# Reshaping a minibinder against a PTS fructose IIA protein

Our target is a PTS system fructose IIA component family protein from Bacilli, and the sequence we use may be just one domain of it.

Here is the target: MIGMILCGHGNFASGMYSAIKLIAGEQEDFATVDFSAGMSSEELKEQLLVQIAKTENGNGVVIFTDIPGGTPFNQAVLLSTENESVKIVSGTNLPLLLESSFKRDLSLTEFVSQALKSGAEGLKTFKIKETEPIREDSFGI

And here is our starting design, a minibinder of 66 residues: NNSDERELRLYKSRVQRRLERVEQGEKISKTQLRIMIIQIKLAAKIDPEAGEELAKRAEEVLEKNQ

This is the structural model for those sequences.
Amino acid sequence: MIGMILCGHGNFASGMYSAIKLIAGEQEDFATVDFSAGMSSEELKEQLLVQIAKTENGNGVVIFTDIPGGTPFNQAVLLSTENESVKIVSGTNLPLLLESSFKRDLSLTEFVSQALKSGAEGLKTFKIKETEPIREDSFGI
Amino acid sequence: NNSDERELRLYKSRVQRRLERVEQGEKISKTQLRIMIIQIKLAAKIDPEAGEELAKRAEEVLEKNQ
Repeated sequence: MIGMILCGHGNFASGMYSAIKLIAGEQEDFATVDFSAGMSSEELKEQLLVQIAKTENGNGVVIFTDIPGGTPFNQAVLLSTENESVKIVSGTNLPLLLESSFKRDLSLTEFVSQALKSGAEGLKTFKIKETEPIREDSFGI
Repeated sequence: NNSDERELRLYKSRVQRRLERVEQGEKISKTQLRIMIIQIKLAAKIDPEAGEELAKRAEEVLEKNQ
């Protein structure tokens, strides 16, 4: 089963996991790392290494980050370049995480591809149907 | 406890799999080496004898194959 690590600014990771736990229950080989105020990038890297050590089980691990180009993303990219068992997904939303949590038996390449698809499909809007204009002859009489 | 026994089995399995790949000729990256060292230390916190055995095994394999 592919390992999952959430990592983002502030309480992004712990906050998202609180929702996952409520909806889908406790998850095995699933970790959170919060990039908090006062934490250095070196401290963040060390915490990511520890969680990779705890969650990687021979089937790979994916680090999910909040935004591309932030410190969590940059550290995850560096780790992935030295270890083919580590992949990254960024721009993470809750539908992405929930759908991914049910697909952890896929190959690492397919898991990442499906995660990106689930994230995109989870972005929706709703439009209220426009009302018809009031007819002027209704007011004249 | 049951959680510690599960974790110990997982750390042992992960370290042994990494070392078997090295014995088969796969090179170990700096990141992979650090992860394995952390896993050995985590195993040692649960069972010091198991951790010592894993460390000895890792030293032997890396010395012969790296």

The site centers on a target helix that presents L49, V50, I52 and A53, a small hydrophobic patch, with E46 at one end and K54 at the other. Around it lies a largely acidic rim: E28 and D29 in one loop, E56, N57 and G58 in another, and E82, N83 and E84 where a second helix ends.

The binder lays its second helix over the patch, using I35, I38 and L42, while its first helix reaches toward the rim with arginines. Every complex we discuss is a computed model, and every outcome is a prediction drawn from such models, with nothing measured. Each mutant is built on the current lead, our best design so far, and compared with it.

## Y11->A

Set against the current lead, the Y11->A mutant is predicted to be a weaker binder. Y11, on the binder's first helix, only grazes the target's A53 and K54, yet with alanine there the model cannot place the binder confidently. So light a contact does little to explain the loss. We keep the tyrosine.

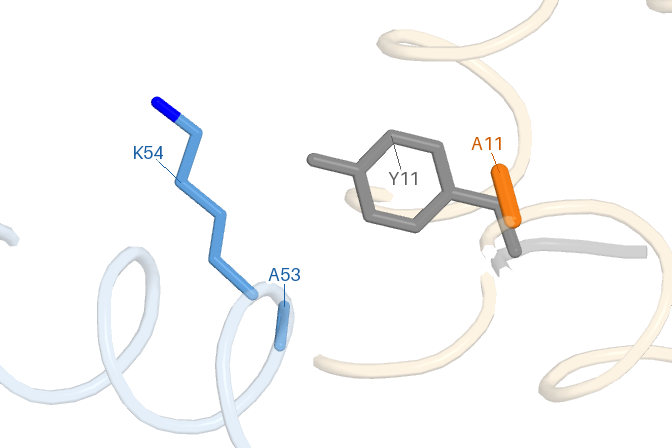
Y11->A beside the target's A53 and K54, with the old side chain in gray, the new one in orange and target residues in blue. Throughout, dashed lines are the polar contacts of just the one model drawn; only those that persist from model to model count as bonds in the text.

## R6->K + I35->V

By the model's reckoning, R6->K + I35->V is a weaker binder than the current lead. In the lead, R6 on the first helix forms a salt bridge with the target's E28, and I35 on the second rests against the target's I52 and A53. Lysine keeps the charge and valine stays hydrophobic, but both are shorter, and the mutant has no dependable pose. Either mutation could be responsible, and we keep neither.

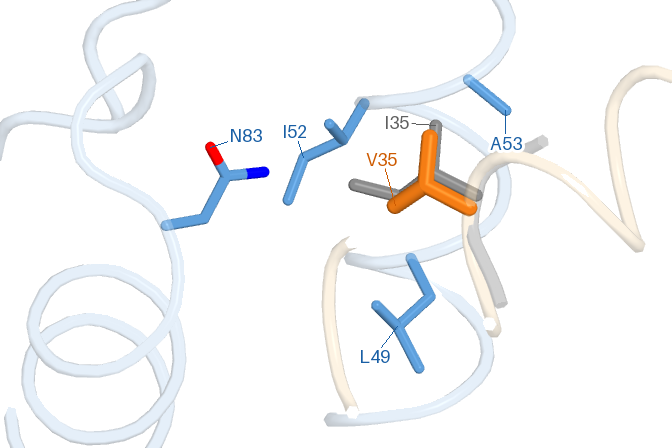
I35->V with the target's L49, I52, A53 and N83.

## R14->Q + R21->A

Judged against the current lead, R14->Q + R21->A greatly diminishes predicted binding. The binder's R14 pairs with the target's D29, hydrogen-bonds to the backbone of A53, K54 and E56, and lies against E56 and N57. Farther along the first helix, R21 pairs with the target's E84. Removing both charges leaves the binder's placement uncertain, though we cannot divide the blame. Both arginines stay.

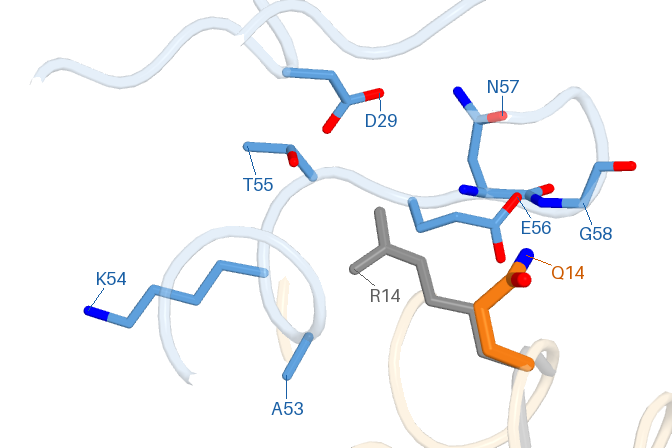
R14->Q, laid onto the earlier design's pose, near the target's D29 and the stretch from A53 to G58.

## R6->M

Next is R6->M, which is predicted to bind far more loosely than the current lead. Methionine is long and flexible, but it has no charge to offer the target's E28, and no convincing complex emerges. As this mutation stands alone, we can infer that position 6 matters, plausibly through its salt bridge. The lead is unchanged.

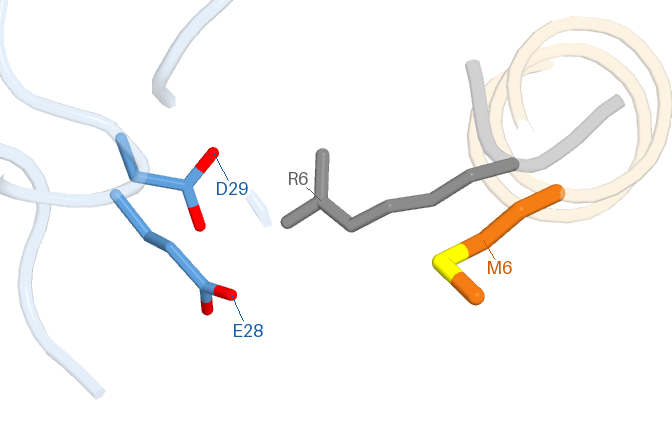
R6->M near the target's E28 and D29.

## R6->K + I38->V

The R6->K + I38->V mutant is expected to be a much weaker binder than the current lead. I38, on the binder's second helix, covers the target's L49, V50 and A53. Valine has one carbon fewer to fill that space, and lysine may meet the target's E28 less well than arginine does. The model settles on no reliable arrangement, and with neither mutation tested alone, the cause stays open. We drop the pair.

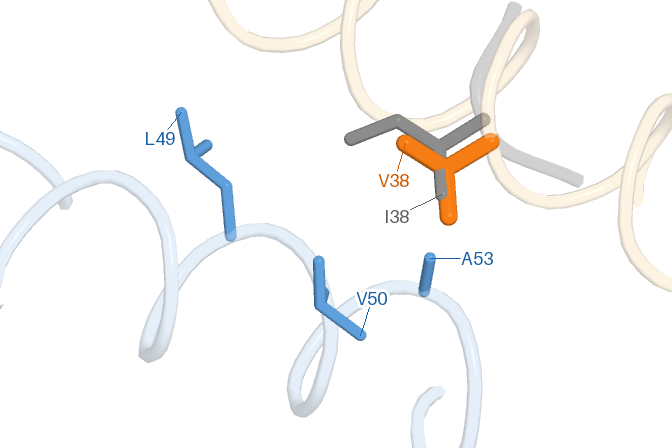
I38->V facing the target's L49, V50 and A53.

## R14->Q

In the model's estimate, R14->Q alone is a far weaker binder than the current lead. Glutamine can donate hydrogen bonds, but it is shorter than arginine and cannot form a salt bridge with the target's D29. The pose again becomes uncertain. This mutation is therefore enough for a large predicted loss, which leaves the role of the binder's R21 unresolved. We keep R14.

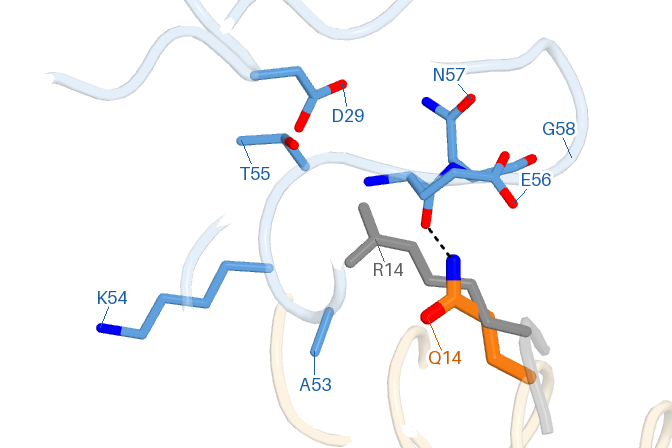
R14->Q beside the target's D29, A53, K54, E56 and N57.

## R6->F + R17->P

Compared with the current lead, R6->F + R17->P sharply reduces predicted binding. Phenylalanine puts an uncharged ring where R6 pairs with the target's E28. R17 hydrogen-bonds to the backbone of the target's N57 and touches G58; proline cannot donate that bond and tends to disrupt helices. Either could explain why the model finds no trustworthy fit, and neither goes forward.

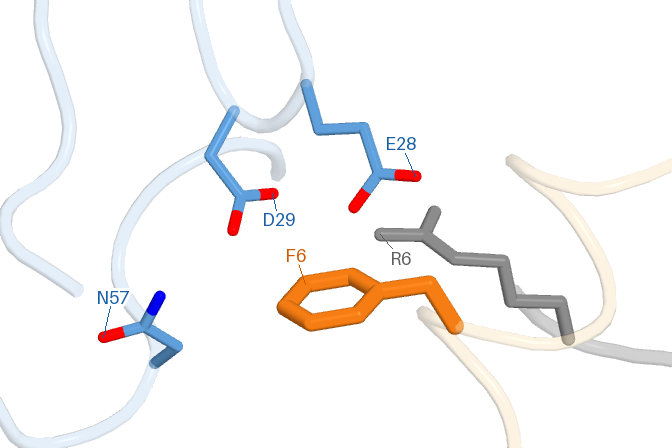
R6->F with the target's E28, D29 and N57.

## Y11->Q + R14->E

Now Y11->Q + R14->E, which the model rates as probably much looser than the current lead. Glutamine replaces the ring that brushes the target's A53 and K54, while glutamate reverses the charge next to the target's D29 and E56. Repulsion is a reasonable guess, but both positions change at once and there is no credible pose to inspect. The lead stands.

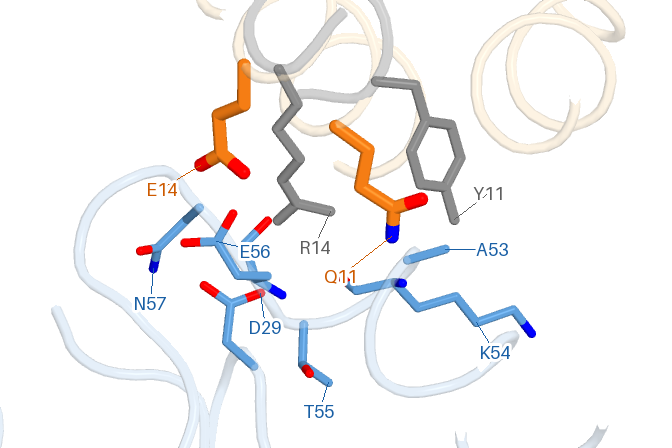
Y11->Q + R14->E, laid onto the earlier design's pose, near the target's D29, A53, K54, E56 and N57.

## R14->M

Set against the current lead, the R14->M mutant is predicted to be a roughly equivalent binder. Methionine gives up the salt bridge and backbone hydrogen bonds, but nestles against the target's E56, N57 and G58. Meanwhile the binder's R6 picks up a salt bridge with the target's D29, and R17 loses its bond to the N57 backbone.

So a positive charge at 14 is not essential. Perhaps a long side chain that packs along this loop is sufficient, with R6 compensating, although the contacts do not tell us why glutamine cannot do likewise. With no clear gain, arginine stays.

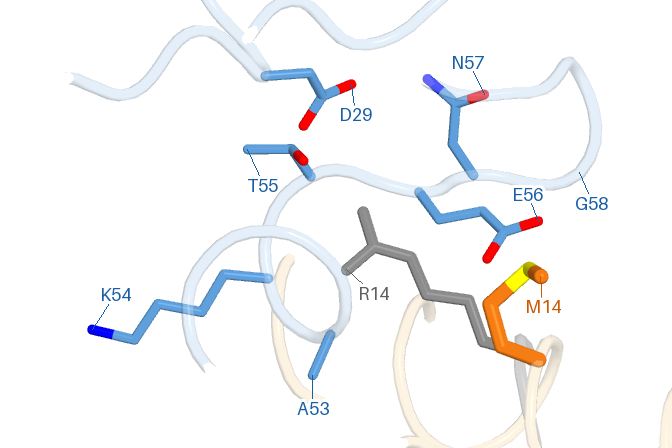
R14->M with the target's D29, E56, N57 and G58.

## R6->V

By the model's reckoning, R6->V is a far weaker binder than the current lead. Valine is short, uncharged and a poor helix former, and it cannot pair with the target's E28. The binder has no well-defined placement. Together with the methionine result, this suggests that hydrophobic side chains do not suit position 6, and we retain arginine.

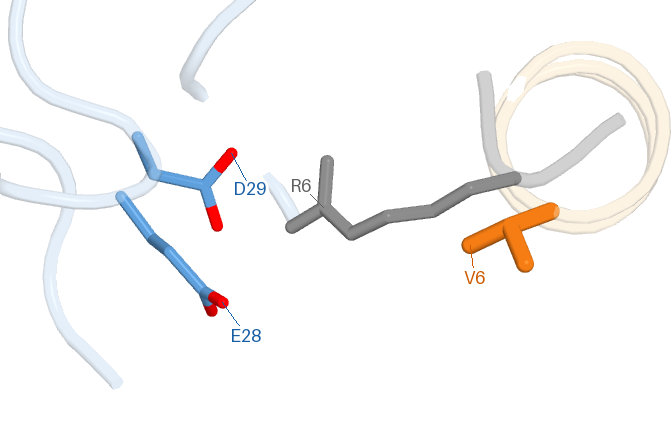
R6->V near the target's E28 and D29.

## T31->V

Judged against the current lead, T31->V improves predicted binding. T31, early in the binder's second helix, touches the target's E82 and hydrogen-bonds to it. Valine has nearly the same shape, with a methyl in place of the hydroxyl. It keeps the packing on E82, shows a hydrogen bond to it through the binder's backbone, and also reaches the target's L79. The added nonpolar contact seems to be worth more than the hydroxyl. This mutant becomes the current lead.

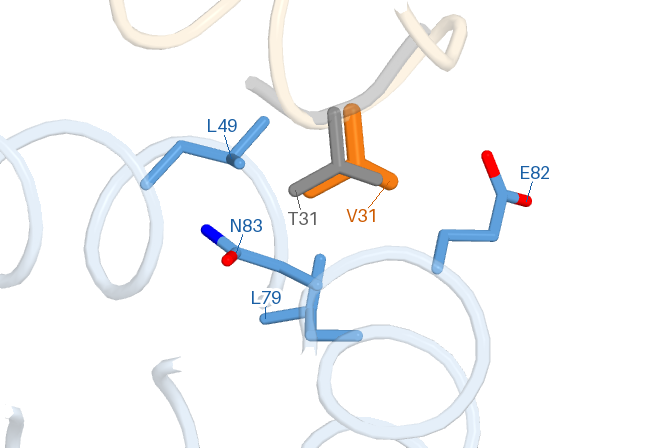
T31->V among the target's L49, L79, E82 and N83.

## Q39->R

We come to Q39->R, predicted to bind far more tightly than the current lead. Q39, on the second helix, rests on the target's A53 and hydrogen-bonds to its backbone. Arginine preserves both interactions and extends to the target's E56, adding a backbone hydrogen bond and a salt bridge. Its length and charge appear well matched to this acidic edge.

The first helix adjusts too. The binder's L10 now meets the target's N57. R14 gains a salt bridge with E56 and contact with G58, while giving up its packing on E56 and its bonds to the A53 and E56 backbone. We carry R39 forward alongside V31.

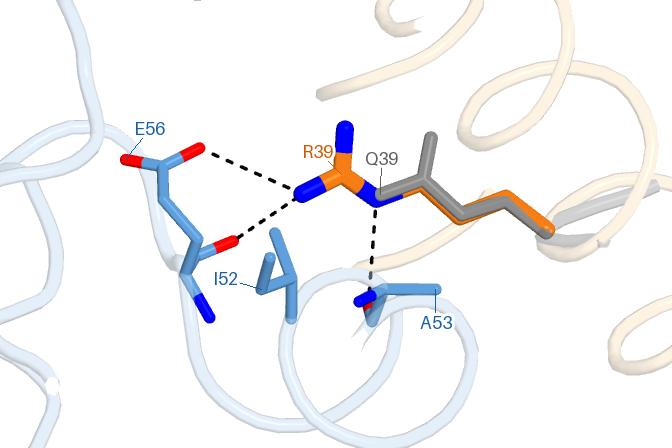
Q39->R with the target's I52, A53 and E56.

## R34->W

The R34->W mutant is expected to be a weaker binder than the current lead. R34, on the binder's second helix, forms a salt bridge with the target's E46. Tryptophan lies against the target's L49 but leaves E46 without that partner. At the border of the hydrophobic patch, a large ring apparently does not repay the lost ion pair, so R34 stays.

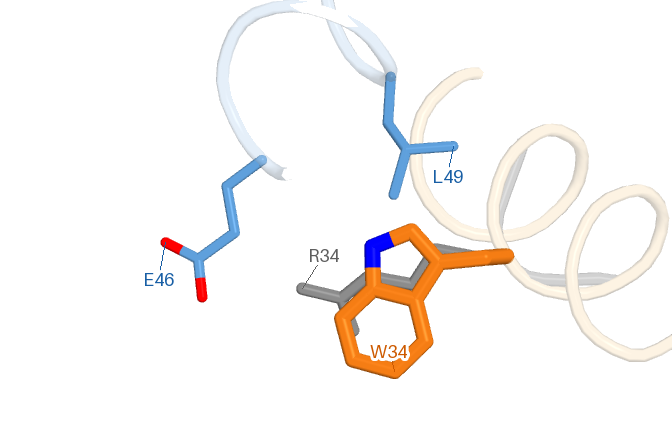
R34->W beside the target's E46 and L49.

## V31->T

In the model's estimate, V31->T is a much weaker binder than the current lead. This restores the original threonine, now with R39 present. The hydroxyl can bond to the target's E82 again, but the contact with L79 disappears. Swaps in both directions thus favor valine, supporting the inference that this spot prefers a nonpolar group. We keep V31.

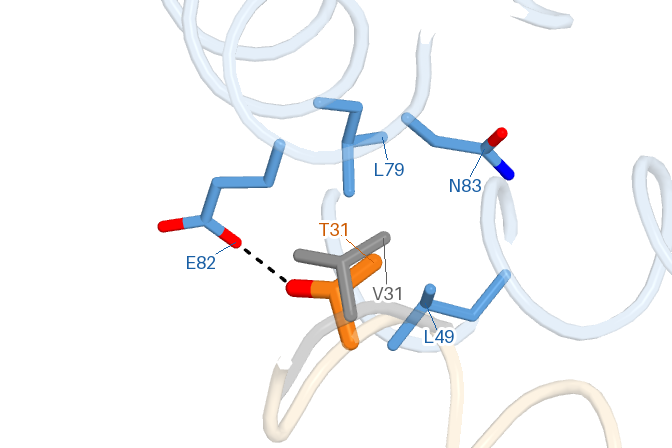
V31->T among the target's L49, L79, E82 and N83.

## S29->K

Compared with the current lead, S29->K greatly diminishes predicted binding. S29 sits in the loop just before the binder's second helix, where it touches the target's E82 and hydrogen-bonds to its backbone. With lysine, the model loses confidence in the pose. Despite the acids nearby, a long, charged side chain probably cannot replace a compact hydroxyl at such close range. The mutation is dropped.

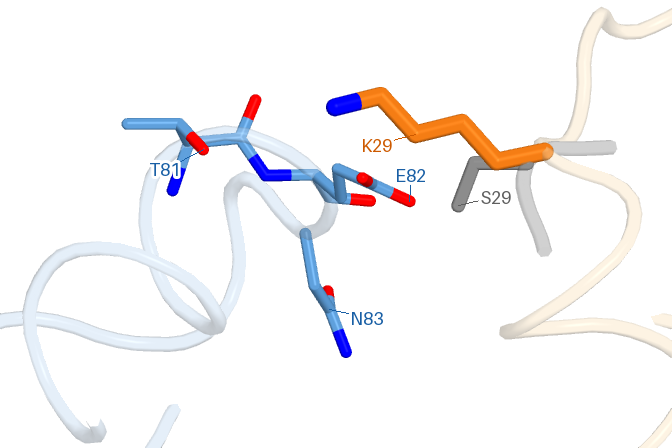
S29->K, laid onto the earlier design's pose, near the target's T81, E82 and N83.

## Q32->S

Next is Q32->S, which the model rates as probably much looser than the current lead. In the lead, Q32 on the second helix lies against the target's N83 and hydrogen-bonds to E84. Serine is also polar, but likely too short to span that gap, and no reliable complex is found. Glutamine stays.

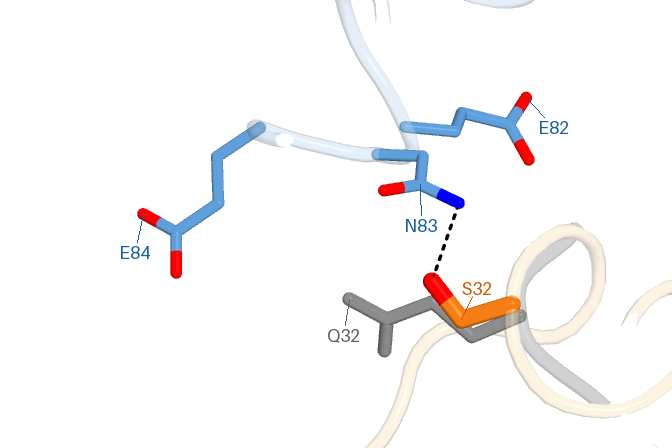
Q32->S facing the target's E82, N83 and E84.

## L10->M + S29->T

Set against the current lead, the L10->M + S29->T mutant is predicted to be a stronger binder. On the first helix, L10 touches the target's N57, and the longer methionine reaches K54 as well. In the loop, threonine keeps serine's packing on the target's E82 and its bond to that residue's backbone. The binder's V31 also recovers its own backbone hydrogen bond to E82. Broader packing may help, but we cannot credit either mutation separately. We keep both.

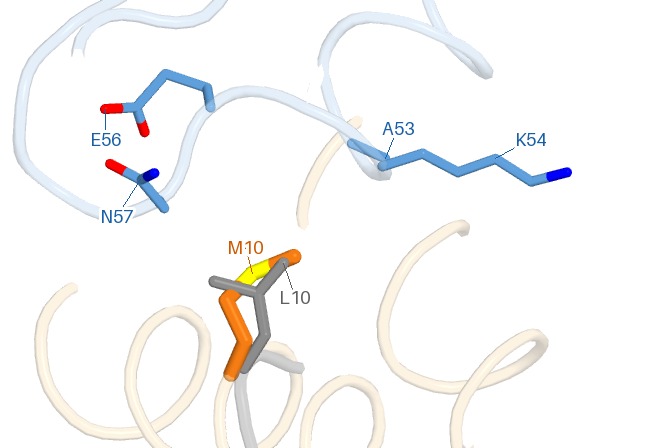
L10->M with the target's A53, K54, E56 and N57.

## The resulting design

Our best design overall carries L10->M + S29->T + T31->V + Q39->R. Its modelled interface is confident, and it is predicted to bind far better than the starting design.

Here is its sequence: NNSDERELRMYKSRVQRRLERVEQGEKITKVQLRIMIIRIKLAAKIDPEAGEELAKRAEEVLEKNQ

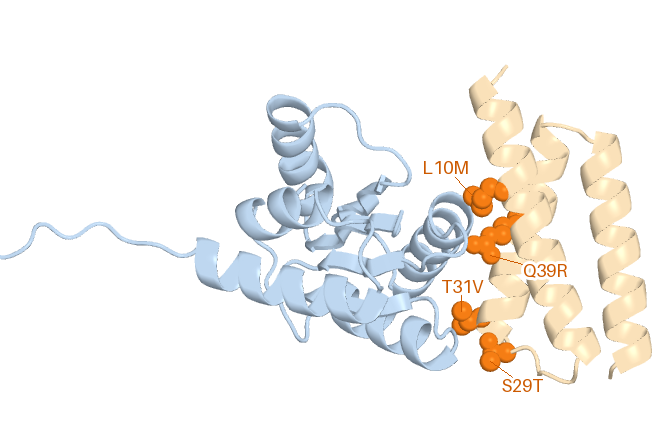
The whole final complex, with the target in pale blue, the binder in pale orange and the side chains that differ from the start as orange spheres.

## What this target wants from a binder

The predictions favor a hydrophobic center on the binder's second helix. I35 and I38 cover the target's patch from L49 to A53, L42 meets K54, and a small nonpolar side chain at 31 reaches L79. Trimming either isoleucine to valine fares poorly, though only tested alongside R6->K.

Around that center, they favor arginines facing the target's acids: binder R39 and R14 with E56, R34 with E46, and R6 with D29, having started at E28. R21 also pairs with E84, but its contribution is not isolated. Position 14 tolerates methionine in the starting design, so packing there may count as much as charge.

Near the target's E82 to E84, the models favor a compact hydroxyl side chain at binder position 29 and the reach of glutamine at 32. On the first helix, they support keeping Y11, and M10 as part of its pairing with T29.

The predictions argue against hydrophobic residues at 6, alanine at 11, glutamine at 14, lysine at 29, threonine at 31, serine at 32 and tryptophan at 34. Glutamate at 14 and proline at 17 are also suspect, though each appears only in a double mutant. Even on this acidic surface, a positive charge seems to help only where the side chain has the room and reach to meet a partner.